The target is a thioesterase domain-containing protein.

Target sequence: MFFGESRLTLPVRPNDLDALGHVNNAVALEYLEAGRWDWLGRQGLVHGDRMIAVVARTEIDYLAEIPRGQIEVRTSLESPSAEEFDEDDLTFRARFRQRLHLPEVARPAVDALVTVAFLDADQRCLVSMQDFLAASAVSR

Starting minibinder sequence: MSRIQRAFAEYREFYAEGAARNGGASSLDRFLFKAALRGLLKIAREEGDDESIEIVEEELRRFQ

Co-folded model of the target and the binder:
């Protein structure tokens, strides 16, 4: 299980920009989502349509404008910790700390805490993060 | 307190915090809380945890 920080570099495309030449706030959320899928992919997650990761809450600070160029999405799991995950088989929420960084800029342009729940779409019930990752891994 | 009851209490607190912050629970908030209750109920039944079954069923009935 990978519990470290992932880093994903994305292009800021012309269609991502508002009339002032900066990324609009809604597009920033799309970068954060890409970062979460990158982080989950490092856990061995294979995309499926039965088990769904649903965002339950986003707490976000927009700290600087993001111009055309590149952006780095940094994603780590604020909770559960590795110890909590191993000790508790009923983790129903994951809280991702995510930041968007301009190239070579130490301070983030966006800082977010994103709470994710895991849903079995057929049964309309939450599943634990442990079960979500196990069910989404390679079938063997 | 069982781990099922702890998980129930934690999600109930999360739901209450969201409702307080937003001046009421959204339809998504209610859906996710009900989904959490269904997930906990399934686990409680699989383990034969009658106390947890009763607690979770009672809460779920308040949404039906």
């Amino acid at each position: 299980m990978f519990f470290g920080e992932s880093r994903l570099t994305l292009p800021v495309r012309p269609n991502d920009l508002d009339a002032l030449g900066h990324v609009n706030n809604a597009v920033a959320l799309e970068y954060l989502e890409a970062g979460r899928w990158d982080w989950l992919g490092r856990q061995g997650l294979v995309h499926g349509d039965r088990m769904i990761a649903v965002v339950a809450r986003t707490e976000i600070d927009y700290l600087a404008e993001i111009p055309r160029g590149q952006i780095e999405v940094r994603t780590s799991l604020e909770s559960p910790s590795a110890e909590e995950f191993d000790e508790d088989d009923l983790t129903f929420r994951a809280r991702f700390r995510q930041r968007l960084h301009l190239p070579e800029v130490a301070r983030p342009a966006v800082d977010a805490l994103v709470t994710v729940a895991f849903l079995d779409a057929d049964q309309r019930c939450l599943v634990s993060m442990q079960d979500f990752l196990a069910a989404s891994a390679v079938s063997r | 307190m069982s781990r099922i009851q702890r998980a129930f209490a934690e999600y109930r607190e999360f739901y209450a915090e969201g409702a307080a912050r937003n001046g009421g629970a959204s339809s998504l908030d209610r859906f996710l809380f009900k989904a959490a209750l269904r997930g906990l109920l399934k686990i409680a039944r699989e383990e034969g945890d009658d106390e947890s079954i009763e607690i979770v069923e009672e809460e779920l009935r308040r949404f039906q």

All structures here, and all verdicts on whether a substitution strengthens, weakens or maintains binding, come from computation rather than measurement.

## Variant 1: Y11F

What happens when Y11F removes a hydroxyl from the binder's first helix?

The predicted effect is neutral, so the starting design remains the template, the best design so far and the basis for the next variant. Like Tyr11, Phe11 rests against the target's Phe92, Arg93 and Leu126, suggesting that the ring matters more than the hydroxyl. Elsewhere, the salt bridge to target Asp89 passes from binder Arg3 to Arg6.

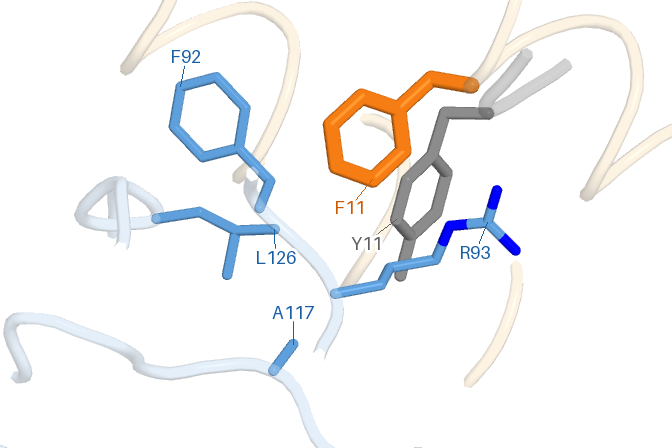
Y11F is shown with the old side chain in gray, the new one in orange, and target Phe92, Arg93, Ala117 and Leu126 in blue. Throughout, dashed lines are the polar contacts of just the one model drawn; the text follows the consensus of the predictions, so the two can differ.

## Variant 2: L40E

How does the design fare when L40E puts an acid in the second helix?

This substitution has a negative predicted effect and is dropped. Binder Leu40 lies against target Phe92, whereas Glu40 cannot be placed with any certainty. A charged group is probably a poor replacement for a hydrocarbon beside this aromatic ring.

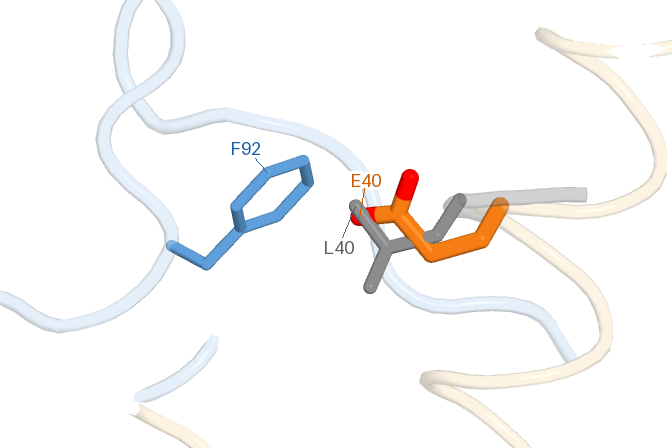
L40E is shown beside target Phe92.

## Variant 3: G18E

G18E replaces a glycine in the first helix with glutamate. What follows?

The predicted effect is positive, and this variant becomes the template. Gly18 only grazes target Arg57, but Glu18 forms a salt bridge with it. Binder Arg21 also settles against Arg57, while Phe14 loses contact with target Ala56 and Arg57. The new charge pairing plausibly outweighs those losses.

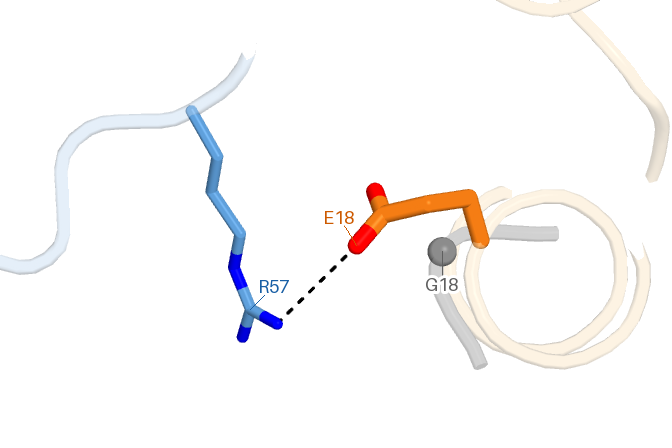
G18E appears with target Arg57.

## Variant 4: A7R and L40F

What comes of enlarging side chains in the first and second helices with A7R and L40F?

Together they have a strongly negative predicted effect, and neither is kept. Arg7 retains alanine's contact with target Leu90 and adds a salt bridge to Asp88, while Phe40 meets target Phe92 as leucine does. However, binder Tyr11 loses its hydrogen bonds to the target backbone at Leu90 and Phe92, and binder Ile43 parts from target Asp89. Added bulk may disturb the fit against this loop, though neither substitution can be blamed individually.

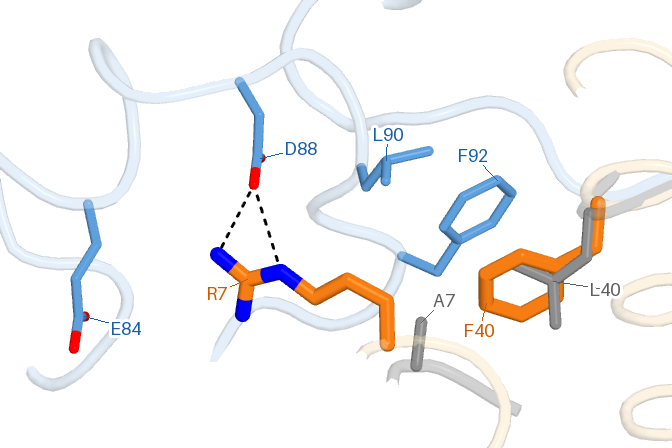
A7R and L40F are drawn with target Glu84, Asp88, Leu90 and Phe92.

## Variant 5: E13G

Does it matter if E13G removes a side chain from the first helix?

It does: the predicted effect is positive, and Gly13 enters the template. Neither Glu13 nor Gly13 makes lasting contact with the target, so the contacts do not explain the gain.

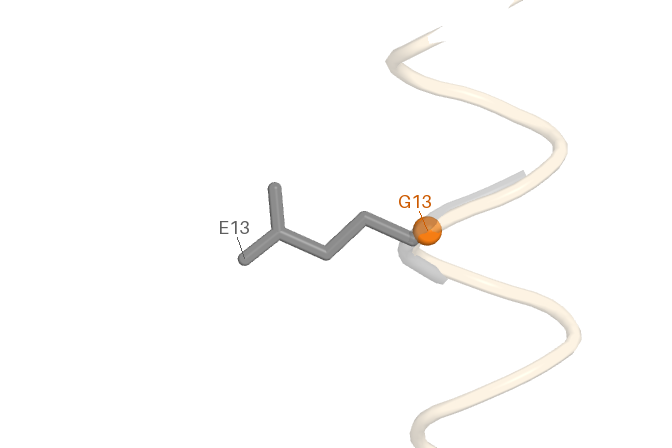
E13G is shown with no target residue near enough to draw.

## Variant 6: E10D

E10D shortens an acidic side chain in the first helix by one carbon. What is the result?

The predicted effect is positive, and Asp10 is carried forward. Glu10 has no stable partner on the target, whereas Asp10 forms a salt bridge with target Arg93. Since the charge is unchanged, the shorter side chain probably positions it better. Nearby, binder Arg6 replaces Arg3 in pairing with target Asp89, and binder Tyr11 gains contact with target Leu126 but loses its hydrogen bonds to the target backbone.

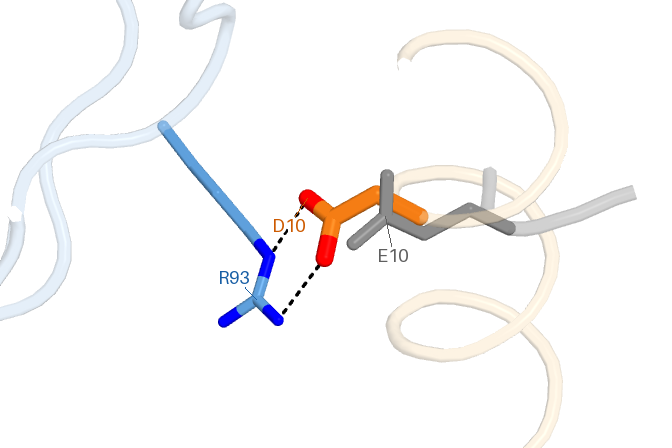
E10D is pictured with target Arg93.

## Variant 7: E54A

What does removing a charge from the third helix with E54A do?

Predicted binding is essentially unchanged, and the template keeps Glu54. Neither glutamate nor alanine consistently reaches the target from this position, which fits the result.

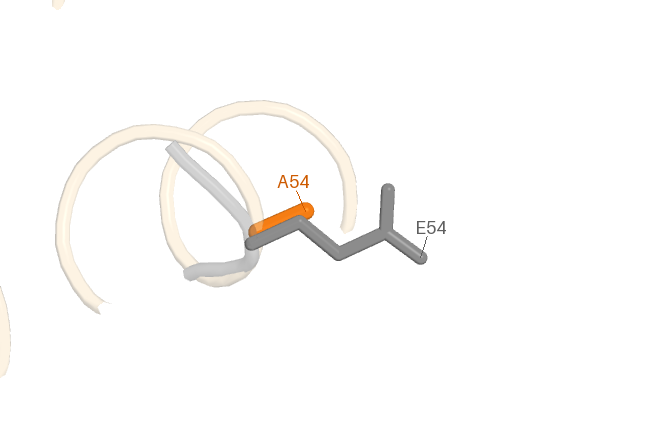
E54A appears without target residues, as none lies close enough.

## Variant 8: Y11W and L28Y

How do Y11W in the first helix and L28Y in the second perform together?

The pair has a positive predicted effect, and both join the template. Trp11 keeps tyrosine's contacts with target Phe92 and Leu126, adds Arg93, and hydrogen-bonds to the Phe92 backbone. Leu28 only brushes target Val54 and Val55, whereas Tyr28 hydrogen-bonds to the Val55 backbone. Binder Leu32 and Ala36 lose contact with target Val54 and Phe92, respectively. Both new rings carry a donor suited to a backbone carbonyl, so either or both could account for the gain.

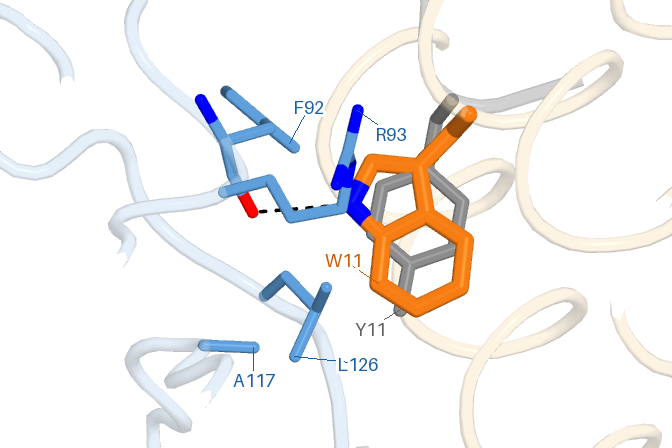
Y11W is shown among target Phe92, Arg93, Ala117 and Leu126.

## Variant 9: A7G

A7G takes a methyl group off the first helix. How does the design respond?

The predicted effect is strongly negative, so Ala7 stays. Alanine makes only glancing contact with target Leu90, and glycine with target Phe92, so the contacts hardly account for a drop this large. Glycine may loosen the helix here, although the gain from E13G shows that it is not penalized everywhere.

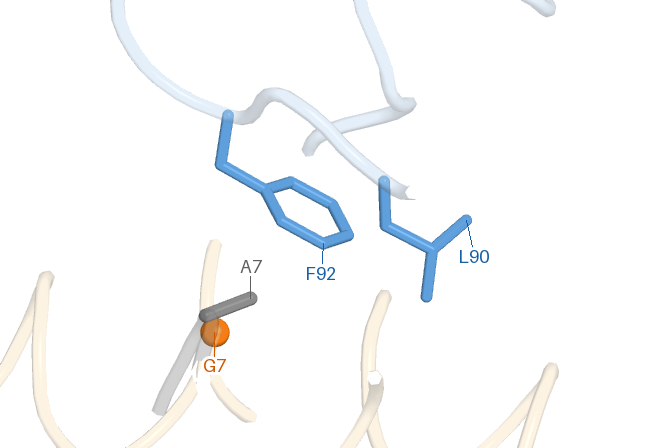
A7G is drawn beside target Leu90 and Phe92.

## Variant 10: W11V

What if W11V exchanges a ring in the first helix for a small, branched side chain?

The effect on predicted binding is negative, and the template retains Trp11. Valine still touches target Phe92 but gives up tryptophan's backbone hydrogen bond and its contacts with target Arg93 and Leu126. Given that phenylalanine can stand in for tyrosine, this position seems to need the breadth of an aromatic ring.

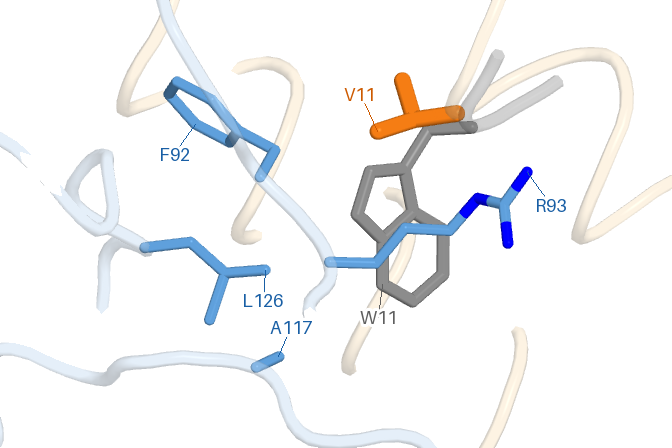
W11V appears with target Phe92, Arg93, Ala117 and Leu126.

## Variant 11: F14V

One helical turn farther along, what does F14V do?

Its predicted effect is strongly negative, and it is discarded. Phe14 spans the target's strand residues Ala56, Arg57 and Thr115 as well as loop residue Arg93, while Val14 reaches only Arg93. Binder Trp11 also loses its hydrogen bond to target Phe92. Valine is probably too short to cover the surface that the flat ring buries.

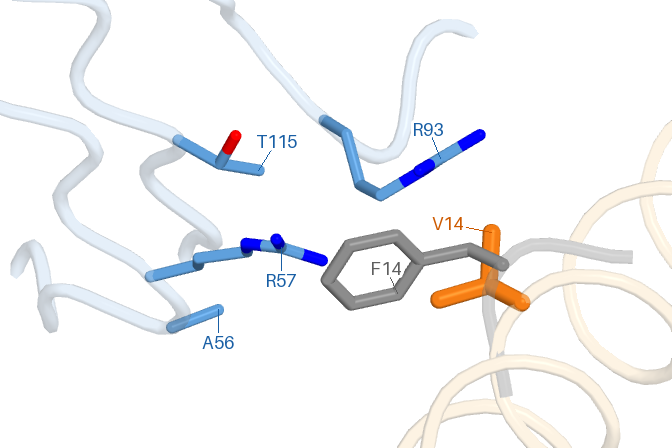
F14V is pictured with target Ala56, Arg57, Arg93 and Thr115.

## Variant 12: F31Y

F31Y adds a hydroxyl to a ring in the second helix. Does the prediction move?

The predicted effect is neutral, leaving Phe31 in the template. Phenylalanine sits against target Leu119, while tyrosine only skims Leu119 and Arg124. A looser contact here is apparently tolerated.

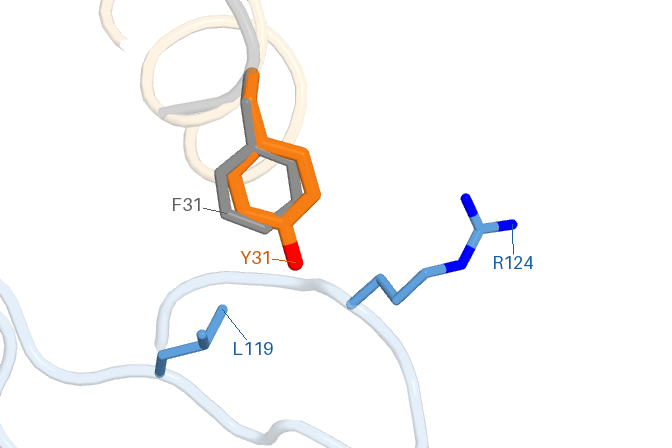
F31Y is shown next to target Leu119 and Arg124.

## Variant 13: D10F

What happens when D10F trades an acid in the first helix for an aromatic ring?

A strongly negative effect is predicted, and Asp10 is retained. Phe10 lies against target Arg93 but cannot reproduce aspartate's salt bridge. Binder Trp11 loses its hydrogen bond to target Phe92, and binder Arg3 and Arg6 rearrange around target Asp88 and Asp89. Together with E10D, this suggests that position 10 benefits from a well-placed negative charge more than from extra surface.

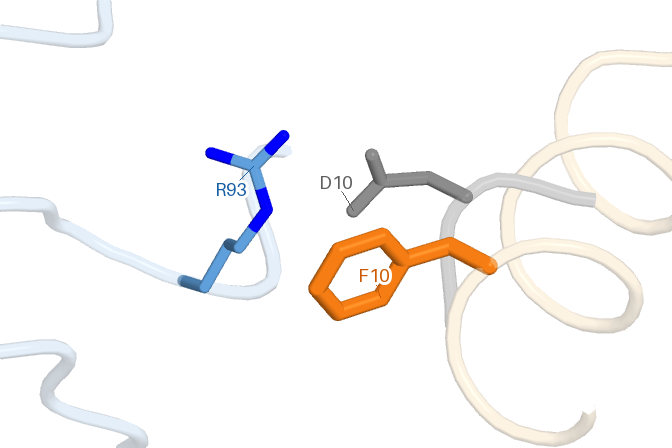
D10F is drawn with target Arg93.

## Variant 14: A36F

How does the second helix fare with the added bulk of A36F?

Predicted binding stays about level, and the template is unchanged. Phe36 preserves alanine's contact with target Leu126 and also reaches Phe92. Binder Ala7 and Trp11 gain contact with target Phe92 and Ala117, respectively, but Trp11 loses its hydrogen bond to the target backbone. The gains and the loss may cancel.

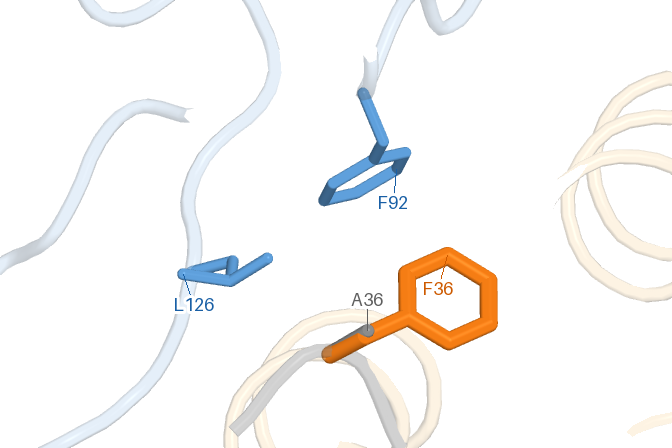
A36F appears beside target Phe92 and Leu126.

## Variant 15: R38Q

R38Q replaces a positive charge in the second helix with an amide. What is the outcome?

The predicted effect is neutral, and Arg38 remains. Arginine hydrogen-bonds to the backbone of target Arg124 and leans on Cys125, whereas glutamine makes only faint contact with either. These interactions seem to contribute little overall, or their loss may be offset by removing a positive charge near Arg124.

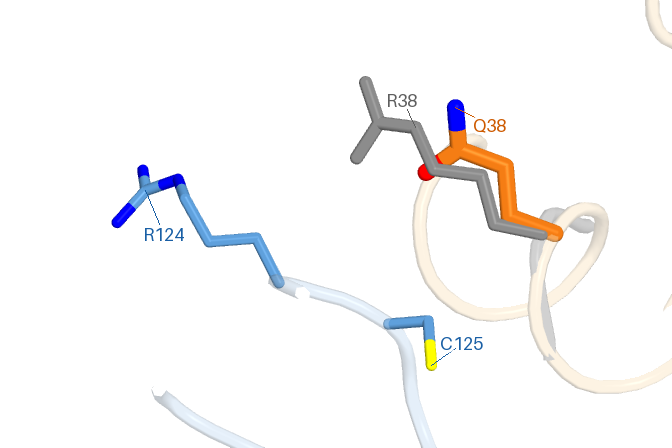
R38Q is pictured with target Arg124 and Cys125.

## Variant 16: F31L and L32I

What results when F31L and L32I reshape neighboring hydrophobic residues in the second helix?

Their combined predicted effect is strongly negative, and neither is adopted. Phe31 contacts target Leu119, but Leu31 finds no lasting partner. Leu32 rests on target Ala56, while Ile32 merely grazes Val54 and Leu126. Binder Trp11 also gains contact with target Ala117 and loses its hydrogen bond to Phe92. Shape probably matters along these strands as well as hydrophobicity, but the two substitutions' contributions cannot be separated.

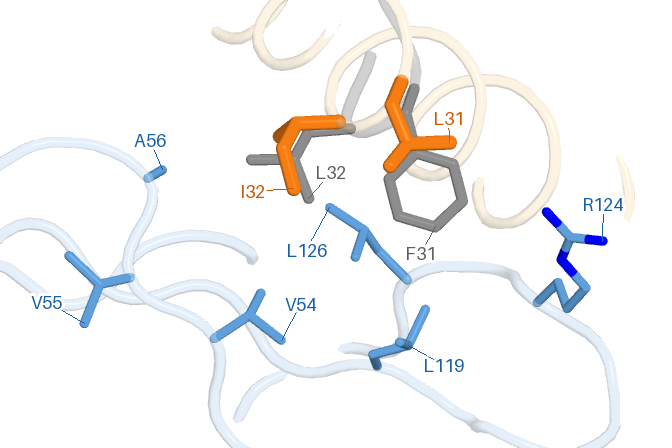
F31L and L32I are shown with target Val54, Val55, Ala56, Leu119, Arg124 and Leu126.

## The final design

The best design overall is variant 8, which carries E10D, Y11W, E13G, G18E and L28Y. Its predicted binding is far better than that of the starting design, and its interface is modelled with confidence.

Final sequence: MSRIQRAFADWRGFYAEEAARNGGASSYDRFLFKAALRGLLKIAREEGDDESIEIVEEELRRFQ

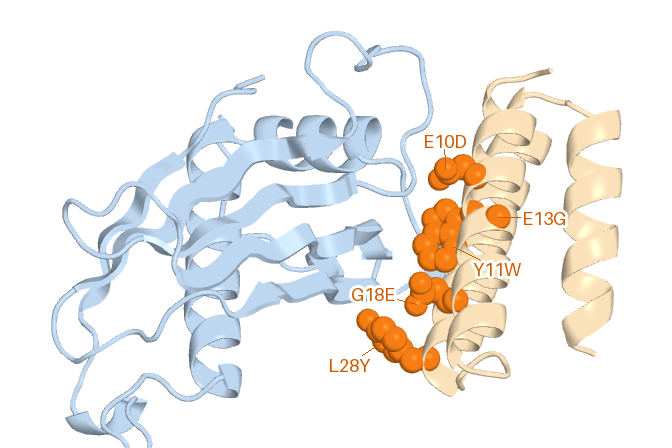
The final complex is shown with the target in pale blue, the binder in pale orange, and the side chains that differ from the start as orange spheres.

## What this target wants from a binder

The predictions favor an aromatic center on the binder's first helix. Position 11 suits a broad ring against target Phe92, Arg93 and Leu126, and position 14 suits phenylalanine across target Ala56, Arg57, Arg93 and Thr115. Around this center they favor acids that reach the target's arginines: Asp10 for Arg93, and Glu18 for Arg57, which also pairs with binder Glu17.

On the second helix, the favored design has a hydrophobic face, with binder Phe31 on target Leu119, Leu32 on Ala56, Ala35 and Ala36 on Leu126, and Leu40 and Ile43 on Phe92. Binder Trp11 and Tyr28, both hydrogen-bonded to the target backbone, are favored as a pair. Gly13 is favored for reasons the contacts do not reveal.

In the binder, the predictions argue against valine at 11 or 14, phenylalanine at 10, glutamate at 40 and glycine at 7, as well as A7R with L40F and F31L with L32I. They are largely indifferent to Y11F, F31Y, A36F, R38Q and E54A. An added contact, even a salt bridge, does not guarantee better predicted binding, so each should be weighed against what shifts elsewhere in the interface.